# Shaping a minibinder against a sulfur carrier protein

The target was the sulfur carrier subunit of molybdopterin synthase from Alphaproteobacteria. Its binding site spanned several strands and adjoining loops, reaching into the C-terminal tail.

Target sequence: MIIKYFSWVKDIVGKSEETISISPDIDTPEKLIDFLITKNEQYKKAFSKRATIKVAQNKIYISKSTKIKNDDEIAFFPPVTGG

Starting minibinder, 94 residues: DSLSKEELKEILEKLKHSTKTQEEMFEEVLNSKELSPKEKKEWFEIMFDMMQVQLKLWKALGKYFEQSKFSEEAKKYFKRFMKVRPKVYKEVNQ

Folding the sequences together gives this model.
Amino acid sequence: MIIKYFSWVKDIVGKSEETISISPDIDTPEKLIDFLITKNEQYKKAFSKRATIKVAQNKIYISKSTKIKNDDEIAFFPPVTGG
Amino acid sequence: DSLSKEELKEILEKLKHSTKTQEEMFEEVLNSKELSPKEKKEWFEIMFDMMQVQLKLWKALGKYFEQSKFSEEAKKYFKRFMKVRPKVYKEVNQ
Repeated sequence: MIIKYFSWVKDIVGKSEETISISPDIDTPEKLIDFLITKNEQYKKAFSKRATIKVAQNKIYISKSTKIKNDDEIAFFPPVTGG
Repeated sequence: DSLSKEELKEILEKLKHSTKTQEEMFEEVLNSKELSPKEKKEWFEIMFDMMQVQLKLWKALGKYFEQSKFSEEAKKYFKRFMKVRPKVYKEVNQ
């Protein structure tokens, strides 16, 4: 899975993109965020207001309950305001 | 090879959701008092790149897109985005 981070999420995480292999059980953006926040304090801080973060799957905006796969490109877009 | 009617309907629903989300982001960027002109330009570049994928889906859906009530709303948003984009870029150059 390719994950791209934009704006202040990118700044807090410290990278613009990464490639990871995830468990098949992590099949929604909601579950992906749950996994990412366990990585370290920077991820936890970046996703602390997760309800405000928009997600895209292969450059199409999706809901946090949409099914995702390991061969997807997932992008996280924080709210523009308050950044 | 050809998509079924069910697959076309699913793609149309995804397109509706994605366009609505992008409209929300567009309004947030446009109305922000916190973003610099350079930051607004960077956001518009991202939104334009993603919009190109949406335009390809419009074309692929053809009549299923054009016959939906959504098509007029989507075209109205696209026109407004394209009118505003040069203004955002002009502010960076000043």

The site combined aromatic side chains (F6, Y61, F77), aliphatic ones (I60, I62, V80) and positively charged lysines (K54, K59). The binder covered it with helix 1, helix 2 and the loop between them. All structures and outcomes here were computed rather than measured, so every effect on binding is a prediction. Each step made substitutions in the best design so far, the incumbent, and was compared with it.

## Helix 1 and the target's Y61 loop

Step 1, H17G with M25D, is worth a look because it barely moved predicted binding. Glycine gave up the histidine's contacts with target I62 and S63. Binder M25 had rested against target K54, Y61 and F77, whereas aspartate formed a salt bridge with K54, hydrogen-bonded to Y61 and touched V80. Binder L35 and M50 also lost target V80 and F77, respectively. New polar bonds may have offset lost packing, and the starting design stayed.

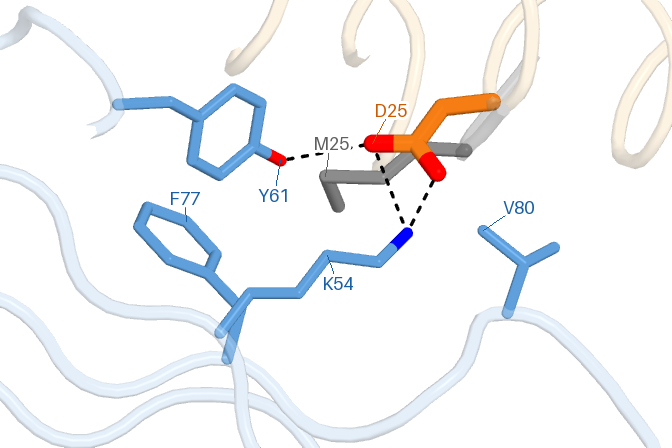
Binder M25D beside target K54, Y61, F77 and V80, with the old side chain gray, the new one orange and target residues blue. Here and below, any dashes link polar atoms that lie close in one sampled model; the description keeps to bonds found in a majority of the models.

Step 2 tested H17Y and E34H, and the computed verdict was neutral. Tyrosine kept target I62 and S63 and reached Y61, but lacked the histidine's hydrogen bond to the S63 backbone. In the binder's loop, H34 only grazed target G83, where glutamate had bonded to the G82 backbone. Neither bond seemed indispensable, and neither substitution was kept.

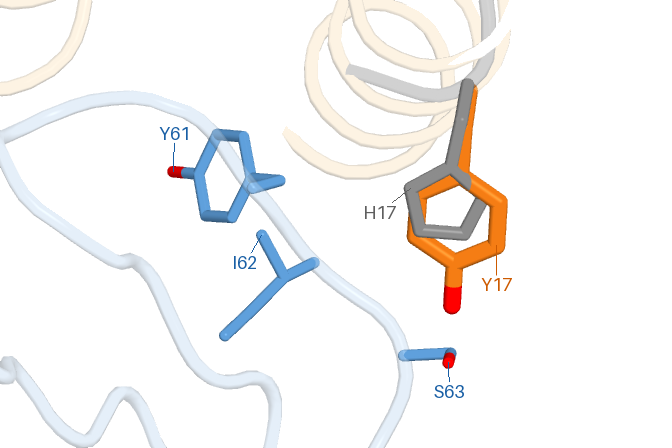
Binder H17Y with target Y61, I62 and S63.

Following H17Y and D49Q in step 3, the modelled complex was about equally stable. The tyrosine repeated its contacts, while glutamine, having no charge, reduced the salt bridge with target K59 to a glancing touch. Either that bridge contributed little or the tyrosine compensated for it. The incumbent was unchanged.

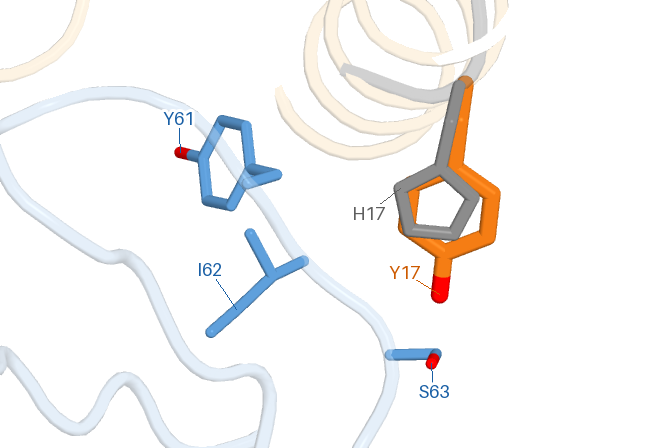
Target Y61, I62 and S63 around binder H17Y.

Computationally, the binder carrying T21V, Q22A and V29I in step 4 bound comparably to the incumbent. Each residue kept its predecessor's target partners: K54 and Y61 for V21, Y61 for A22, and V80 for I29. These positions apparently tolerated modest nonpolar side chains, but the set was not adopted.

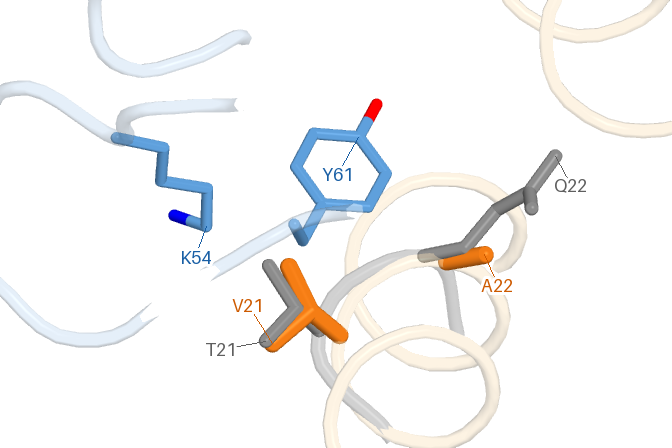
Binder T21V and Q22A beside target K54 and Y61.

## Around the target's tail and across both helices

Introducing M25I, E28Y and L35W in step 5 decreased predicted affinity. Isoleucine touched target Y61 and V80 but lacked methionine's contacts with K54 and F77. Both new aromatics kept target V80, and Y28 added T81. Elsewhere, binder T21, V29 and W43 lost target K54, V80 and S7, respectively. A branched residue and larger rings may have disturbed the surrounding fit, and all were discarded.

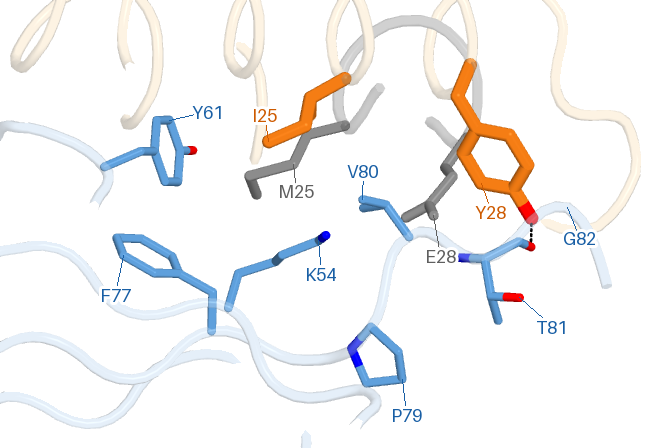
Binder M25I and E28Y among target K54, Y61, F77, V80 and T81.

In step 6, S18I and E28W appeared to compromise predicted binding severely. The binder could not be placed reliably, so its new contacts were unknown. Binder S18 had nestled against target I60 and Y61, bonding to the Y61 backbone, while E28 had lain against target V80. Isoleucine has no hydroxyl for that bond, although the bulky tryptophan could also have been responsible.

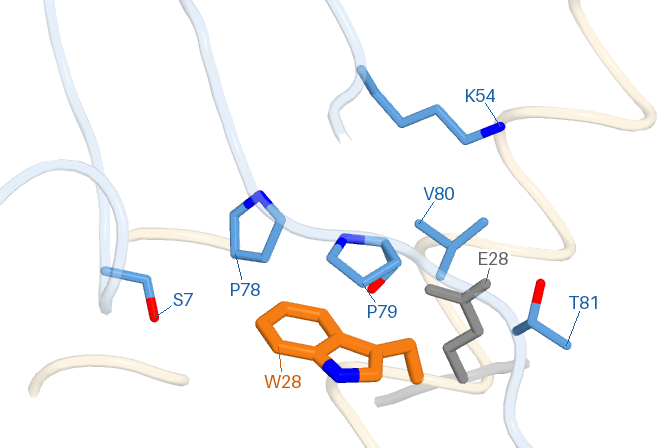
Binder E28W with target S7, K54 and P78 through T81.

Step 7, Q22K with L35G, merits attention because it greatly impaired predicted binding. No dependable arrangement of the complex emerged. Binder Q22 had touched target Y61, and binder L35 had touched target V80. Lysine might have been unwelcome on a site with its own positive charges, or glycine might have loosened the binder's loop.

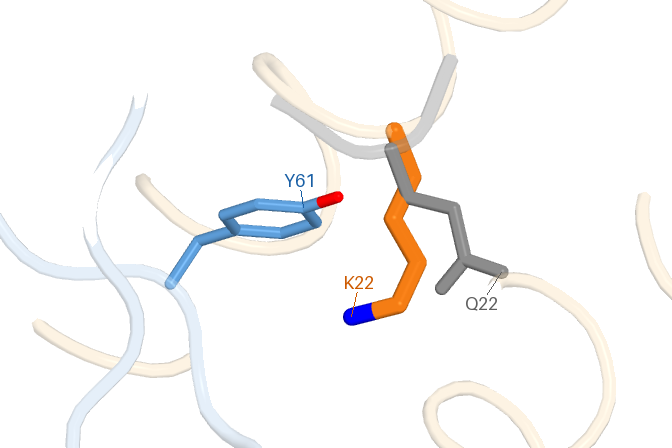
Binder Q22K next to target Y61.

Step 8 combined E34N, W43F and Q54L, and the computed verdict was a loss. Phenylalanine retained target S7 and V80 but lost tryptophan's contact with F77. Binder N34 bonded to the backbone of target T81 instead of G82, and L54, like the glutamine before it, only brushed target I60. Binder K14 gained I60 as S18 lost it, and the bridge from binder D49 to target K59 disappeared. The smaller ring may have filled the site less well, but its effect was not isolated.

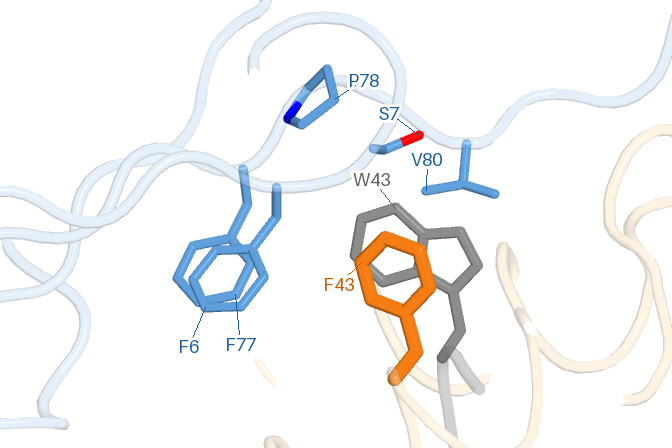
Binder W43F among target F6, S7, F77, P78 and V80.

After K14Y, E28H and E34D in step 9, the complex was predicted to be less stable. Its geometry was too uncertain to interpret. Previously, K14 had skimmed target Q57 and I60, while the glutamates had met target V80 and G82. The shorter aspartate might have missed the G82 backbone, though step 2 had tolerated losing that bond, so the cause remained open.

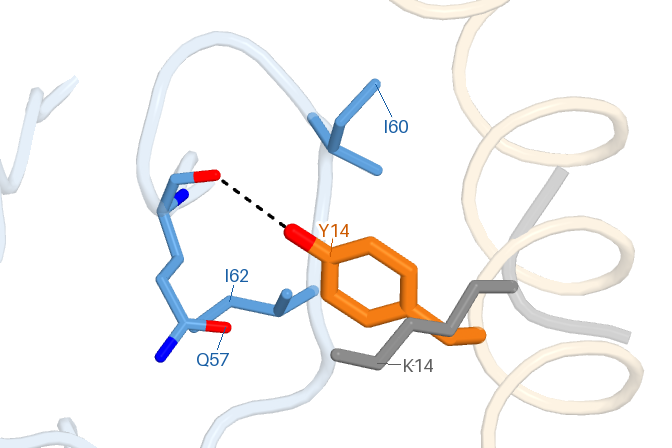
Binder K14Y near target Q57, I60 and I62.

In the calculations for step 10, the binder carrying H17S, T21D and W43S bound far less favorably than the incumbent. It found no convincing position on the target. Other replacements of H17 had been tolerated, which cast suspicion elsewhere. Aspartate put a charge where threonine had lain against target K54 and Y61, and serine removed the broad ring that had covered target S7, F77 and V80.

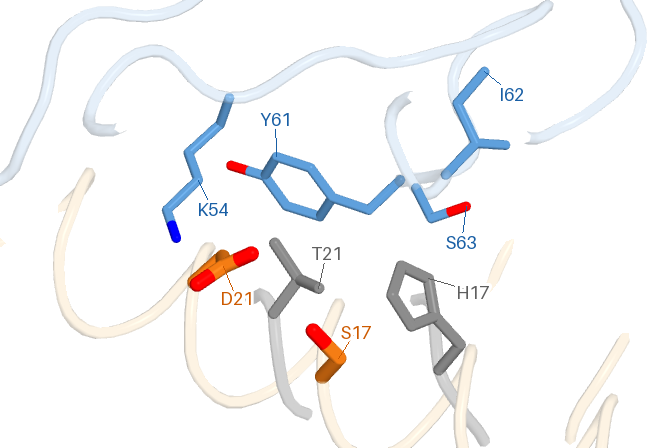
Binder T21D and H17S with target K54, Y61, I62 and S63.

Putting S18L, W43S and M50W into the binder in step 11 sharply lowered its expected affinity. Again there was no trustworthy structure. Besides removing the S18 hydroxyl and the W43 ring, this set placed a rigid indole where flexible methionine had fitted against target K59, Y61 and F77. Any of these could have hurt. The starting design was still the incumbent.

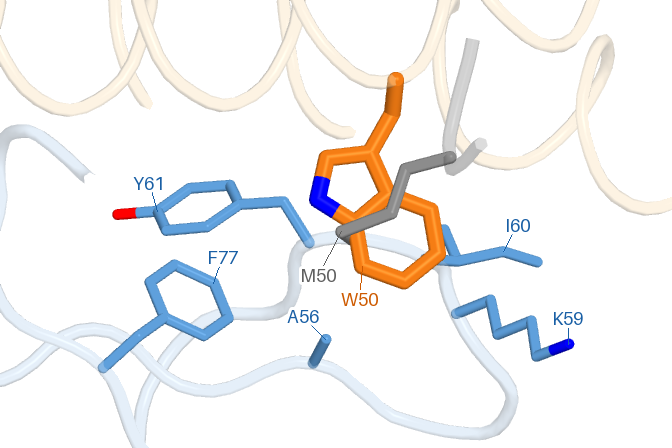
Binder M50W among target A56, K59, I60, Y61 and F77.

## The patch around target K54 and Y61

In step 12, H17D and M25E appeared to boost predicted binding, and both were carried forward. E25 formed a salt bridge with target K54, hydrogen-bonded to Y61 and lay against Y61 and V80, giving up methionine's contact with F77. D17 lost the histidine's hold on target I62 and S63. Binder M47 gained target Y61, and binder Q54 bonded to the target K59 backbone. Meanwhile, binder T21 left target K54, and E28 and L35 left target V80.

The aspartate in step 1 had made the same polar bonds without a net gain. Glutamate's extra methylene plausibly let it make them while also resting on Y61. However, binder position 17 also differed between these steps, so E25 could not take sole credit.

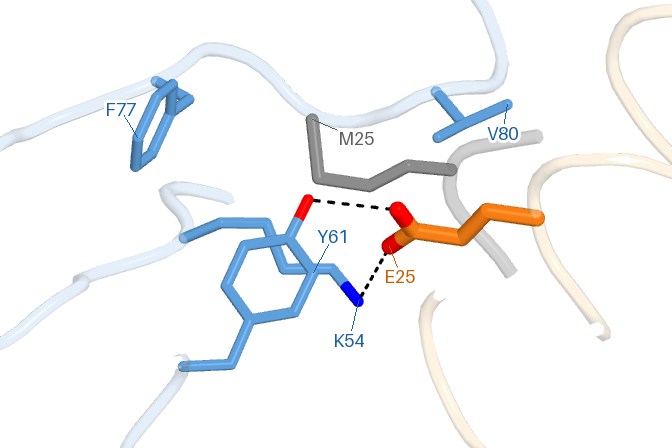
Binder M25E beside target K54, Y61, F77 and V80.

Step 13, K14L with V29T, deserves a look because it impaired predicted binding. Leucine exchanged the incumbent lysine's hydrogen bond to target Q57 for contact with I60, and the more polar threonine hardly reached target V80, which valine had covered. The new contacts of binder M47 and Q54 vanished, although T21 and W43 picked up target K54 and F77. The added packing apparently did not repay the losses, and the incumbent stayed.

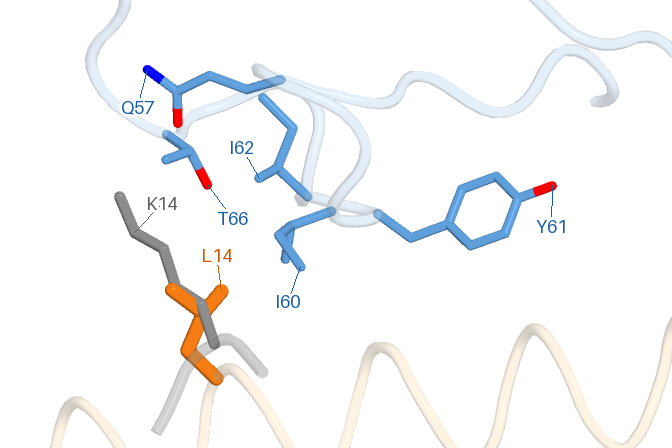
Binder K14L with target Q57, I60, Y61, I62 and T66.

Step 14 tried T21V, Q22L and P37K, and the computed verdict was a gain, making this the new incumbent. V21 and L22 lay against target Y61, as their polar predecessors had, while binder position 37 had no lasting target contact before or after. Binder K14, E28 and W43 gained target I62, V80 and F77, respectively, while E25 lost V80 and M47 lost Y61.

A more hydrophobic surround probably suited the target's tyrosine ring. Since T21V had also appeared in the neutral step 4, alongside the small A22, leucine was an attractive explanation. Still, the background had changed, and replacing proline could have altered the start of helix 2.

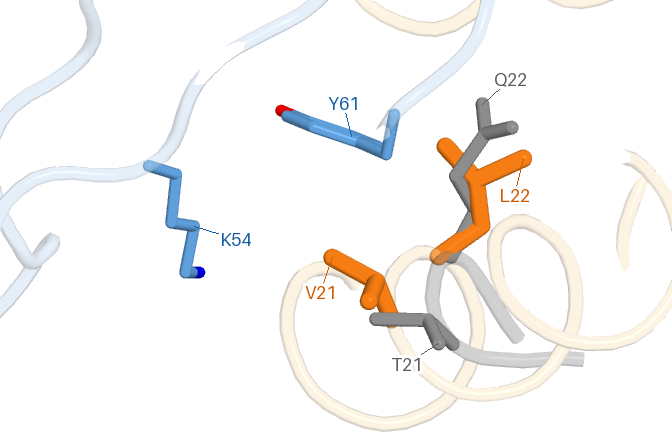
Binder T21V and Q22L beside target K54 and Y61.

Following V21F, V29W and Q54Y in step 15, the modelled complex was far less stable, and the set was dropped. The binder's placement was unresolved. The valines had fitted against target Y61 and V80, while binder Q54 had touched target I60 and bonded to the K59 backbone. Large rings at all these positions probably crowded the interface.

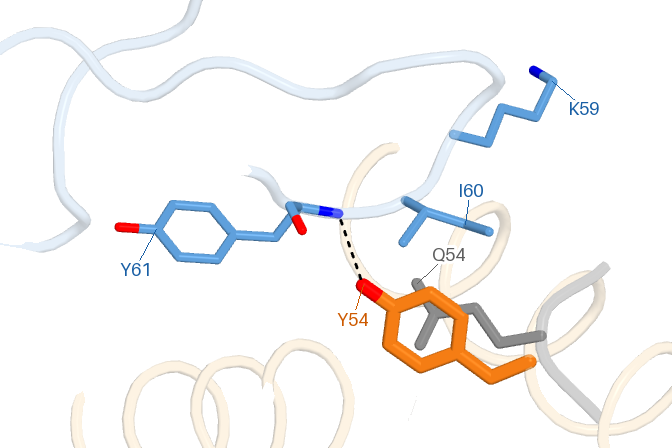
Binder Q54Y near target K59, I60 and Y61.

## From the binder's N-terminus to helix 2

Computationally, the binder carrying D1S, S2N and D17E in step 16 bound more favorably than the incumbent and replaced it. None of these positions held a persistent target contact before or after, so the contacts did not explain the gain. Glutamate generally suits a helix better than aspartate, which made an effect on the binder's own fold one possibility.

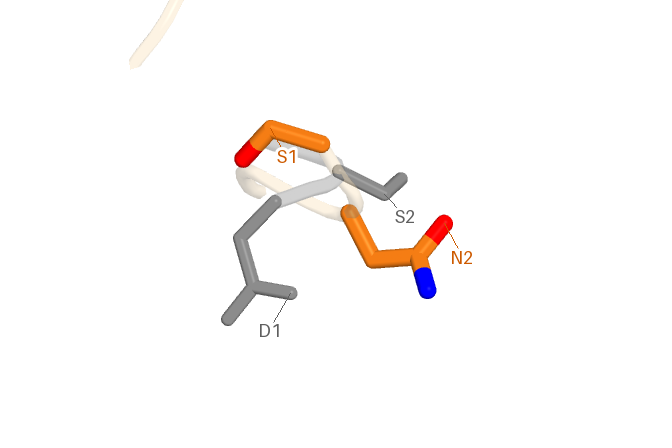
Binder D1S and S2N, with no target residue close enough to be drawn.

Introducing K14R, V21G and I46K in step 17 greatly decreased predicted affinity, and none was kept. Arginine touched target I60 and I62 but lacked lysine's hydrogen bond to Q57. Glycine lost valine's contact with target Y61. K46 stayed against target F6 and F77 and added a hydrogen bond to Y61. Binder E42 also gained a salt bridge with target K10, and S18 and W43 gained target I60 and S7. These additions may have been outweighed by the cost of placing a charge on a nonpolar patch, or of putting flexible glycine within a helix.

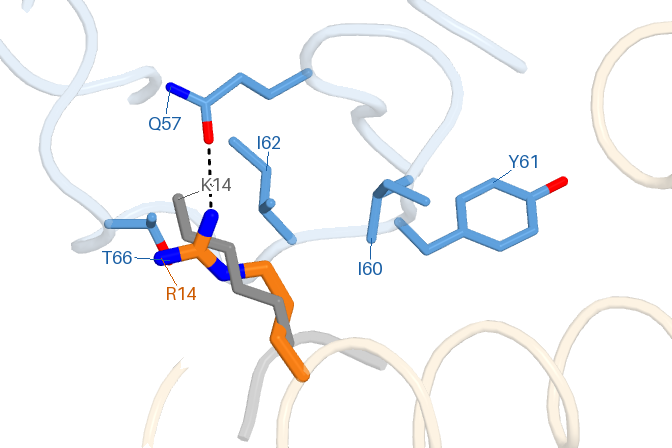
Binder K14R with target Q57, I60, Y61, I62 and T66.

## The interface as a whole

The best design came from step 16 and was predicted to bind far better than the start. Relative to that start, it carried D1S, S2N, H17E, T21V, Q22L, M25E and P37K.

Final sequence: SNLSKEELKEILEKLKESTKVLEEEFEEVLNSKELSKKEKKEWFEIMFDMMQVQLKLWKALGKYFEQSKFSEEAKKYFKRFMKVRPKVYKEVNQ

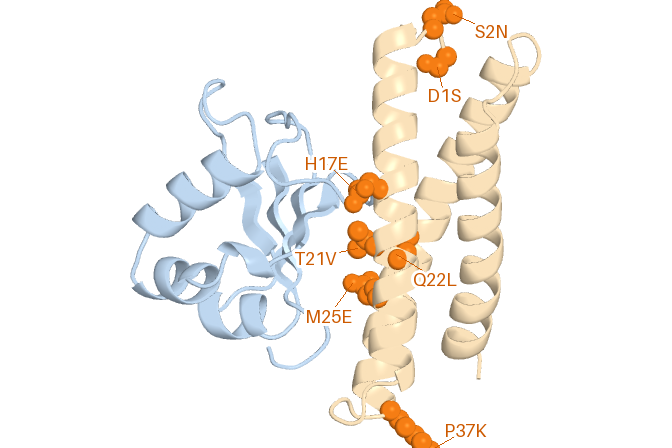
The whole final complex, with the target pale blue, the binder pale orange and side chains that differ from the start as orange spheres.

The predictions favored a binder organized around target Y61: a small hydrogen-bonding serine at binder position 18, medium aliphatic residues at 21 and 22, and a glutamate at 25 that also paired with target K54. Toward the tail, binder V29 and E28 met target V80, and E34 bonded to the G82 backbone. On helix 2, the favored designs kept tryptophan at 43 and hydrophobic I46 over the target's F6, F77 and V80 surface, with nonpolar M50, V53 and L57 along its K59 to Y61 loop. Binder K14 and Q54 supplied hydrogen bonds to target Q57 and the K59 backbone. Binder positions 17, 34 and 49 seemed more forgiving.

The predictions disfavored combinations that enlarged binder S18, shrank W43, replaced K14, put rings at 28 or at 21, 29 and 54 together, introduced charge at 21 or 46, or placed glycine at 21 or 35. Because substitutions always came in groups, each individual warning remained an inference. Overall, the models preferred close-fitting nonpolar side chains over the target's rings, with polar groups long enough to reach their partners.